The target was an SH3 domain-containing protein from Photobacterium ganghwense, and the sequence used may represent just one domain of it. The site was a patch of strands and loops rich in tyrosine and tryptophan, with several glutamates among them.

Target sequence: MKLYKVTRQHRSEYPHPIHFAKGATLFVGEEYQGQEEWHNWFYCRTEDGAAGWVPEQIFKRITNDTAIALKSYTARELNVDEGDTLYGSTRMNGWIWCEFPNCSNKVETSGWVPIDNLTDACTLTQC

Starting nanobody (VHH): EVQLVESGGGLVQAGGSLRLSCAASGSISIILLMGWYRQAPGKQRVVVASISYEGYTDYSNSVKGRFTISRDNAKNTVYLQMNSLKPEDTAVYYCWLRTISGNKYWGQGTQVTVSS

The predicted pose of the binder on its target:
Amino acid sequence: MKLYKVTRQHRSEYPHPIHFAKGATLFVGEEYQGQEEWHNWFYCRTEDGAAGWVPEQIFKRITNDTAIALKSYTARELNVDEGDTLYGSTRMNGWIWCEFPNCSNKVETSGWVPIDNLTDACTLTQC
Amino acid sequence: EVQLVESGGGLVQAGGSLRLSCAASGSISIILLMGWYRQAPGKQRVVVASISYEGYTDYSNSVKGRFTISRDNAKNTVYLQMNSLKPEDTAVYYCWLRTISGNKYWGQGTQVTVSS
């Protein structure tokens, strides 16, 4: 994990982010071949009816229409304010999975934050 | 880049209806969220409604039950059906969107005027 500082606030306005466990069956639909430096996004549905855009590297296709999740995933985003300090781990398709180091008063303590809203704080404290 | 064009504004009597539309064009990645803000004269811009790619909607309390948001994902277009209009709904209505990368874009706005 690395230490990041938030340079611009982010608000999750995404009301029902898709989530599923490793090994879940996914129904795979529309592909987006984007401009991002990463892999494609696919519009997926879970067996319980949740839907959302999922990065290609999260799943393995079984048929044209179905896949198995290679890892647990959620599209949940984290609400952050300018000046917040976060631990960041996995980077995926322009997002970093982040968590608050001190989160006793937060409703959500972890989630995706856009890389563009963050700066590396390592040189100030940890390097 | 992304451009947003609103249409459907105008002058209407109290109790009337209008339908706003907003089409997004340009180099568009996945649009996760589309919605409407409004700004009355001398006031701050406030949320009216939003809709996700999946079809989940959210409304401010002041418009709930009177306004209906919808979207056409194939046309990258969002709509706002406004019924039972009141003079306090008078404002410039701004379309907005947010992409999967977190970037937000606003339109130039369309005037809605509700006369009493």
């Amino acid at each position: 994990m690395k230490l990041y500082k938030v340079t611009r606030q982010h608000r999750s306005e995404y009301p029902h982010p898709i989530h599923f466990a490793k090994g879940a069956t996914l129904f795979v639909g529309e592909e987006y071949q984007g401009q991002e430096e990463w892999h494609n996004w696919f519009y997926c549905r879970t067996e319980d009816g949740a839907a959302g855009w999922v990065p290609e590297q999260i799943f393995k296709r079984i048929t044209n229409d179905t896949a198995i999740a290679l890892k647990s995933y959620t599209a949940r985003e984290l609400n952050v304010d300018e000046g917040d300090t976060l631990y960041g781990s996995t980077r995926m398709n322009g997002w970093i999975w982040c968590e608050f180091p001190n989160c006793s008063n937060k409703v959500e303590t972890s989630g995706w934050v856009p890389i563009d809203n963050l700066t590396d704080a390592c040189t100030l404290t940890q390097c | 880049e992304v451009q947003l064009v609103e249409s459907g504004g105008g002058l209407v009597q109290a109790g009337g209806s209008l339908r706003l539309s907003c089409a997004a064009s340009g180099s568009i990645s996945i649009i996760l969220l589309m919605g409407w803000y409004r700004q009355a004269p001398g006031k701050q811009r406030v949320v009216v409604a939003s809709i996700s790619y999946e079809g989940y909607t959210d409304y401010s309390n002041s418009v709930k039950g009177r306004f209906t948001i919808s979207r056409d994902n194939a046309k990258n277009t969002v709509y706002l059906q406004m019924n039972s209009l009141k003079p306090e709904d008078t404002a410039v209505y701004y379309c907005w969107l947010r992409t999967i990368s977190g970037n937000k874009y606003w339109g130039q706005g369309t005037q809605v005027t509700v006369s009493s």

All structures here were modeled, and their consequences for binding were estimated without experimental testing. Residues are numbered sequentially along each chain, not by an antibody scheme.

In the starting model, the nanobody's CDR1 lay against target Y32, W41 and W53, CDR2 met target Y14, E30 and Y43, and CDR3 formed salt bridges with target E13 and E77. Each trial altered the best design so far, the incumbent, and was compared with it.

Trial 1 made the change Y56K in CDR2, and predicted affinity was far lower. The tyrosine had rested against target H16, whereas the variant could not be placed reliably on the target. A flexible, charged chain was probably a poor substitute for a ring beside that histidine.

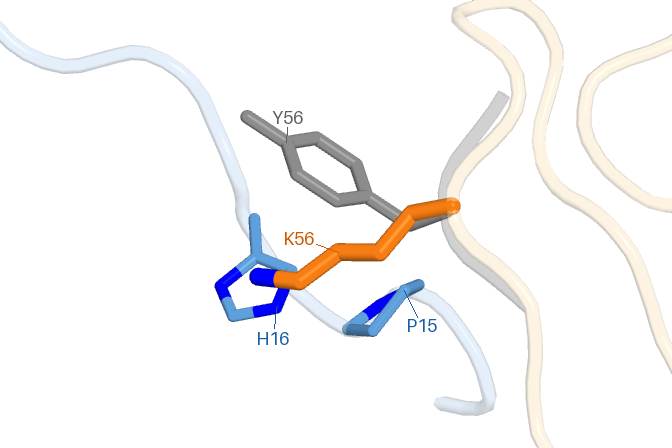
Y56K overlaid on the earlier pose near target P15 and H16, with the old side chain gray, the new one orange and target residues blue. In every panel, a dashed line is a polar contact in that particular model; the text follows the consensus of the predictions, so the two can differ.

In trial 2, Y53W was predicted to impair binding severely. This CDR2 tyrosine had hydrogen-bonded to target E30 and packed against Y43 and W53. Tryptophan lacks the hydroxyl and needs more room, either of which might explain why no dependable binding mode emerged.

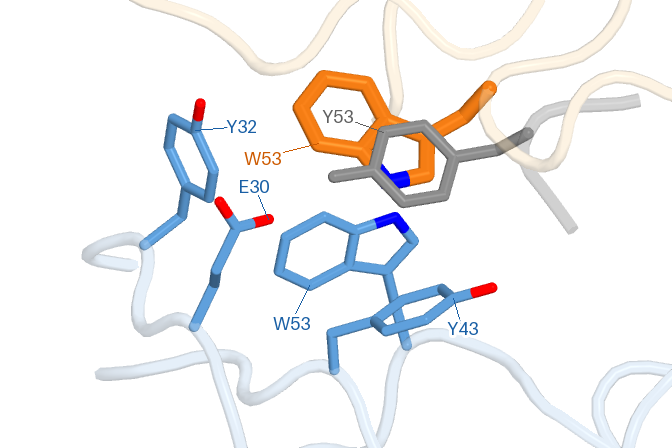
Y53W beside target E30, Y32, Y43 and W53.

With R98K in trial 3, predicted binding was greatly reduced. The CDR3 arginine had formed a salt bridge with target E77, and lysine left the pose uncertain. Since the charge was preserved, arginine's longer reach or its forked hydrogen-bonding group probably mattered.

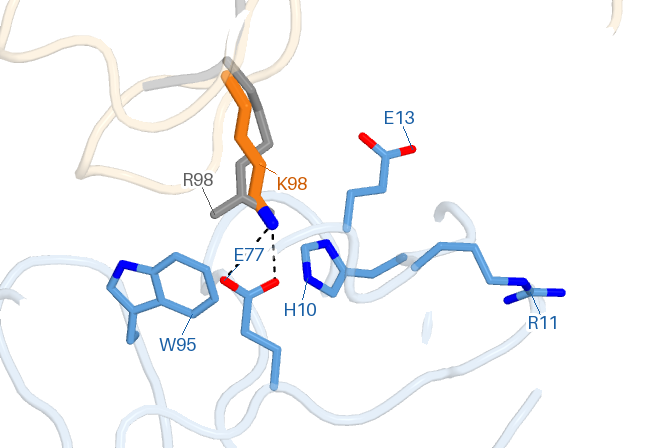
R98K near target E13, E77 and W95.

Trial 4 paired L32H with K104T and gave much lower predicted affinity. The CDR1 leucine had leaned on target W53, and the CDR3 lysine had paired with target E13. With no trustworthy pose, the cost of making a hydrophobic contact polar could not be separated from that of removing a charge.

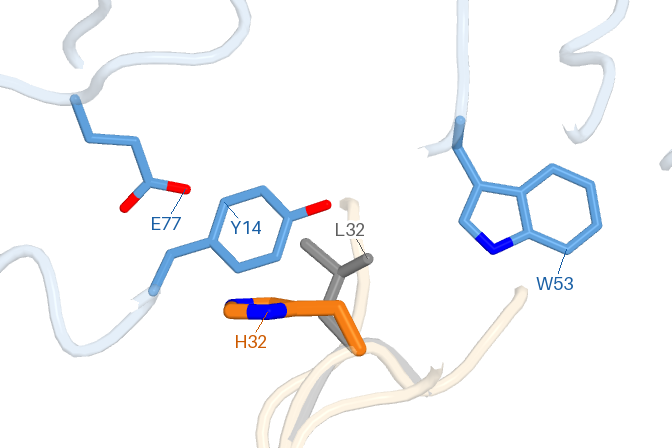
L32H overlaid on the earlier pose, with target Y14, W53 and E77.

Trial 5 combined S29L, I30L and E54R, and predicted binding was sharply reduced. The original CDR1 residues had both touched target Y32, while binder E54 had hydrogen-bonded to target Y14 and fitted against Y43, A51 and G52. A larger, oppositely charged residue there was a plausible culprit, but the model was too uncertain to tell.

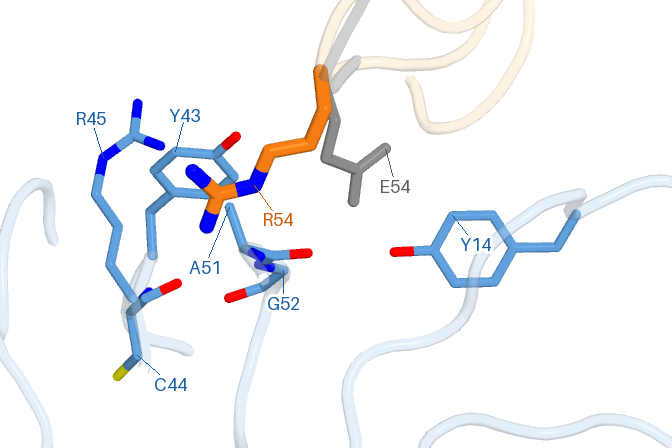
E54R overlaid on the earlier pose, with target Y14, Y43, R45 and A51.

Together, I30V, Y53M and R98H in trial 6 were predicted to impair binding heavily. They trimmed a side chain resting on the target's aromatic rings, removed the hydroxyl bonded to target E30, and replaced the partner of target E77 with a mostly neutral residue. No convincing complex resulted, and any of these could have contributed.

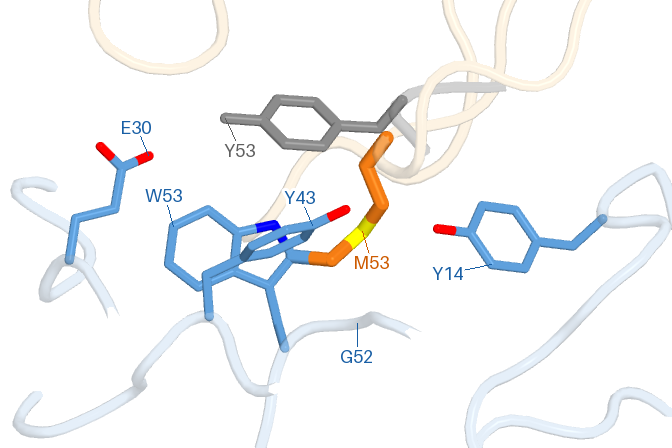
Y53M beside target E30, Y43 and W53.

Trial 7 tested I30S alone, and predicted affinity was far lower. The isoleucine had nestled among target Y32, W41 and W53. A small polar serine presumably could not cover those rings, and the variant found no reliable pose.

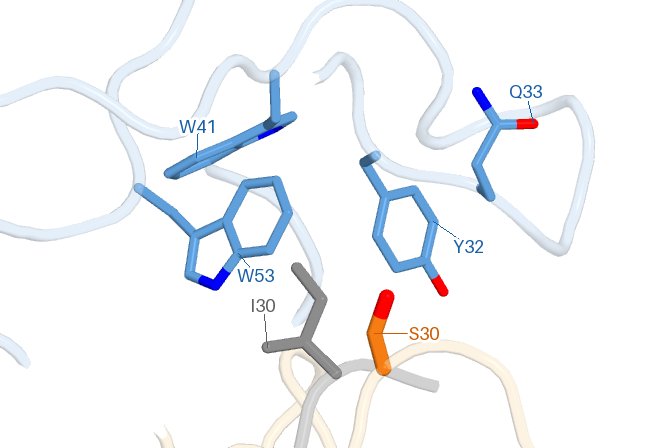
I30S with target Y32, Q33, W41 and W53.

Y53K, in trial 8, left predicted binding greatly reduced. Lysine could in principle have paired with target E30, the tyrosine's hydrogen-bond partner, but no credible pose supported that. Taken with tryptophan and methionine, this suggested that the starting pose depended on tyrosine's particular shape and hydroxyl.

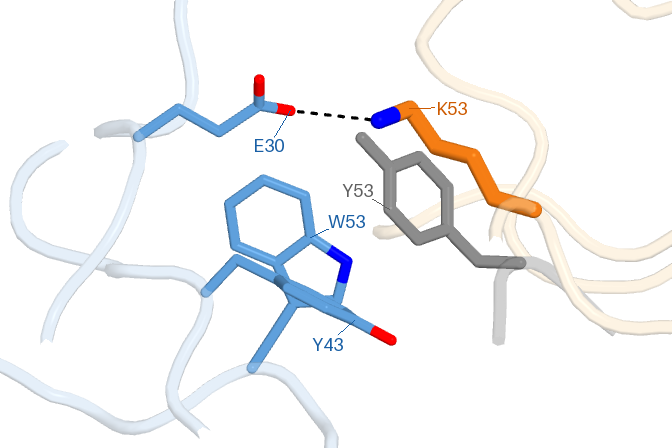
Y53K near target E30, Y43 and W53.

Trial 9 introduced L32M, R98K and S101F, with much lower predicted affinity. The leucine and arginine had engaged target W53 and E77 respectively, while the CDR3 serine had only grazed target W95 and P114. The new pose was unresolved, and because R98K had been so costly alone, little could be inferred about its companions.

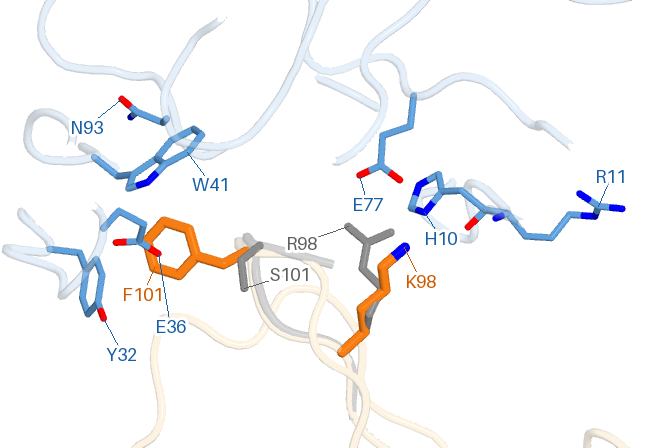
S101F and R98K overlaid on the earlier pose, with target Y32, W41, E77 and N93.

Trial 10 made T99L in CDR3, and predicted binding was improved. Neither threonine nor leucine touched the target consistently, so the contacts did not explain the gain, although an effect on loop shape was conceivable. This variant replaced the starting design as the incumbent.

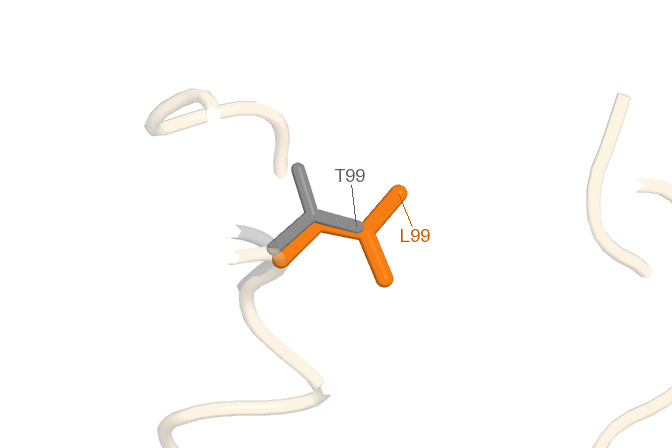
T99L, with no target residue close enough to draw.

In trial 11, L33P, S101R and G102S together gave higher predicted affinity. The CDR1 proline touched target E13 and Y14, where the incumbent's leucine had met only E13. Arginine turned a glancing contact into packing against target W38 and G94 and a salt bridge with D116, and the new serine settled against target W95.

The pose also shifted: binder I30 left the target's aromatic rings, while binder S29 gained hydrogen bonds to the backbone of target Q33 and contact with W53. No single change could be credited, and all three were carried forward.

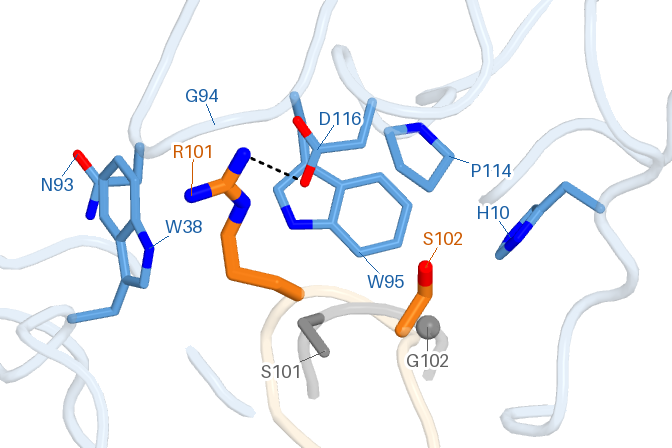
S101R and G102S with target W38, G94, W95, P114 and D116.

Trial 12 tried I31E with R101I, and predicted binding was reduced. In the shifted pose, binder I31 lay against target E30, Y43 and W53. Glutamate kept those contacts but brought a negative charge close to E30, probably unfavorably. Isoleucine at 101 retained target W38 and gained E36, but gave up the D116 salt bridge, and binder I100 lost its backbone hydrogen bonds to target Y32 and W95.

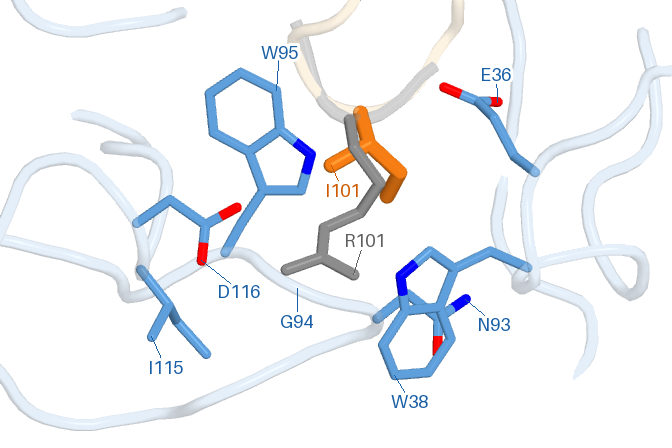
R101I near target E36, W38, G94 and D116.

On its own, R101W in trial 13 was predicted to impair binding severely. Tryptophan spread across target W38, W41, N93 and W95, but the salt bridge to D116 disappeared. Binder I100 again lost its backbone hydrogen bonds, and binder S29 left target Y32, suggesting that the bulky ring was accommodated at its neighbors' expense.

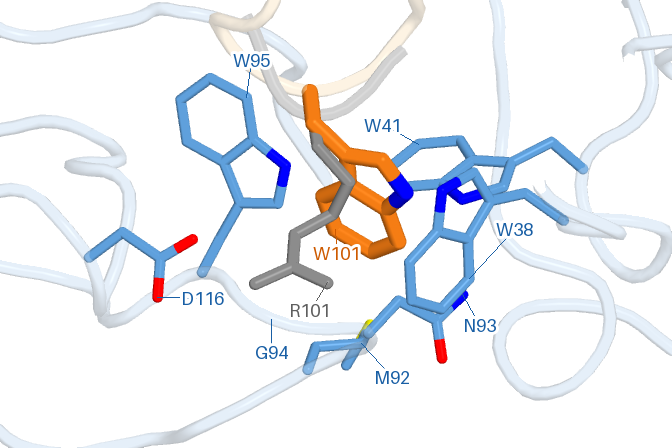
R101W among target W38, W41, N93, W95 and D116.

Trial 14 brought I28S and I31R into CDR1, and predicted affinity was higher. Position 28 remained at the fringe of the interface. Arginine at 31 preserved the isoleucine's packing and its backbone hydrogen bond to target W53 while adding a salt bridge with target E30, making it the likelier contributor, though it was not tested alone. Both changes entered the incumbent, despite the loss of a salt bridge between binder E54 and target R45.

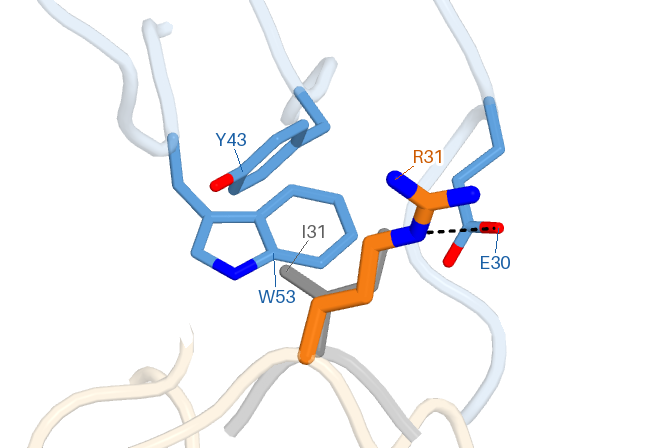
I31R beside target E30, Y43 and W53.

With R31I and R101F in trial 15, predicted binding was greatly reduced. The reversion removed the salt bridge to target E30. Binder R101 had by now been resting only on target W38, and phenylalanine moved instead among target W41, A75, M92, W95 and W112. Binder S29 and I100 lost backbone hydrogen bonds to target Q33 and W95 respectively, and the extra hydrophobic contact apparently did not compensate.

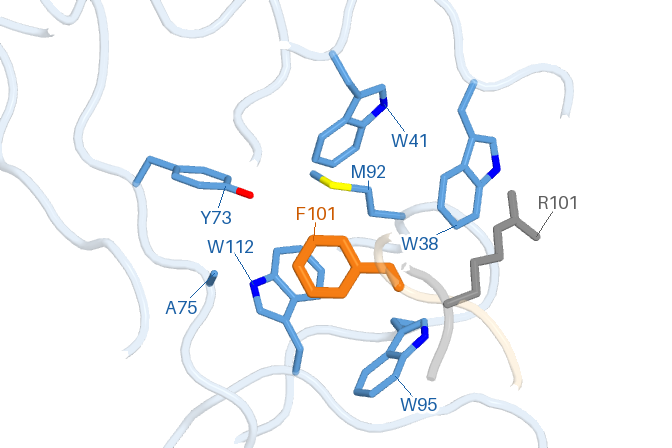
R101F with target W38, W41, A75, M92, W95 and W112.

Trial 16 combined S29R, S52H and R101I, and predicted affinity was far lower. Arginine at 29 touched target E30 but abandoned the serine's hydrogen bonds to Q33 and its contacts with Y32 and W53. The CDR2 histidine reached target Y14, where serine had merely brushed E13, and the isoleucine added target E36 to the W38 contact. Losing the anchor at 29 was a reasonable but unproven explanation.

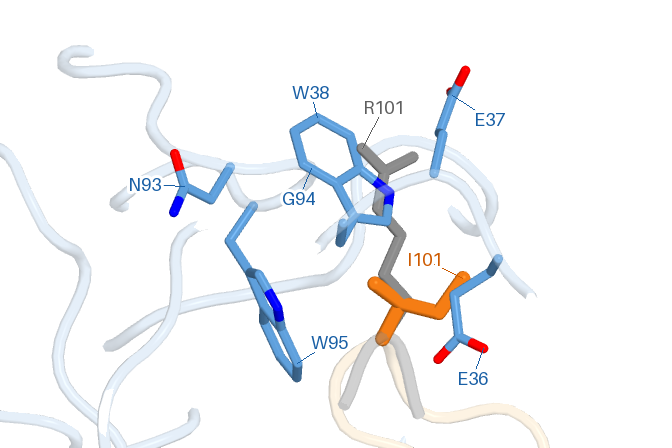
R101I beside target E36, E37, W38 and W95.

S102Y and N103L, in trial 17, were predicted to impair binding. Tyrosine kept the serine's contact with target P114 but lost W95, and leucine did not maintain the asparagine's contact with target W38. Binder P33 and R98 also lost packing against target E13, as did binder R31 against E30, so the more hydrophobic CDR3 seemed to sit less well.

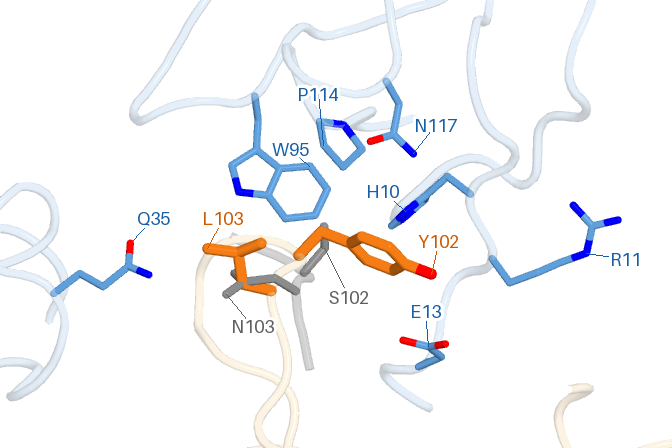
S102Y and N103L near target E13, W95, P114 and N117.

The best design overall was therefore that of trial 14, carrying I28S, I31R, L33P, T99L, S101R and G102S. Its predicted affinity was far higher than that of the starting nanobody, and its interface was modeled with confidence.

Final sequence: EVQLVESGGGLVQAGGSLRLSCAASGSSSIRLPMGWYRQAPGKQRVVVASISYEGYTDYSNSVKGRFTISRDNAKNTVYLQMNSLKPEDTAVYYCWLRLIRSNKYWGQGTQVTVSS

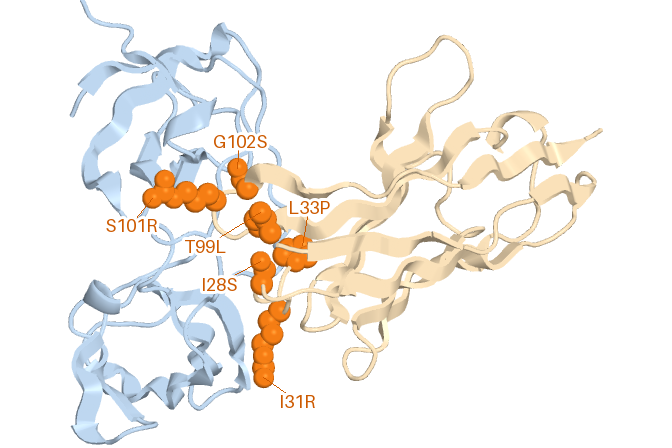
The whole final complex, with the target pale blue, the binder pale orange and side chains that differ from the start shown as orange spheres.

The predictions favored a binder that covered the target's aromatic rings and met its glutamates with positive charge. In CDR1, that meant a small serine at 29 bonding to the backbone of target Q33, arginine at 31 pairing with target E30, and nonpolar residues at 32 and 33 against target W53 and Y14. In CDR2, binder E54 hydrogen-bonded to target Y43, and tyrosine at 56 covered target P15 and H16. Binder I30 and Y53 mattered in the starting pose but made no steady contacts in the final one.

In CDR3, the models favored arginine at 98 for target E13 and E77, lysine at 104 for E13, and isoleucine at 100 among target Y32, W38, W41 and W53 with its backbone hydrogen bonds intact. Binder L99, R101 and N103 gathered around target W38, while a small serine at 102 fitted against target W95 and P114. The predictions argued against lysine at 56 or 98 and bulky aromatics at 101. Less directly, since these came in combinations, they also disfavored an acid at 31 and large side chains at 29 or 102.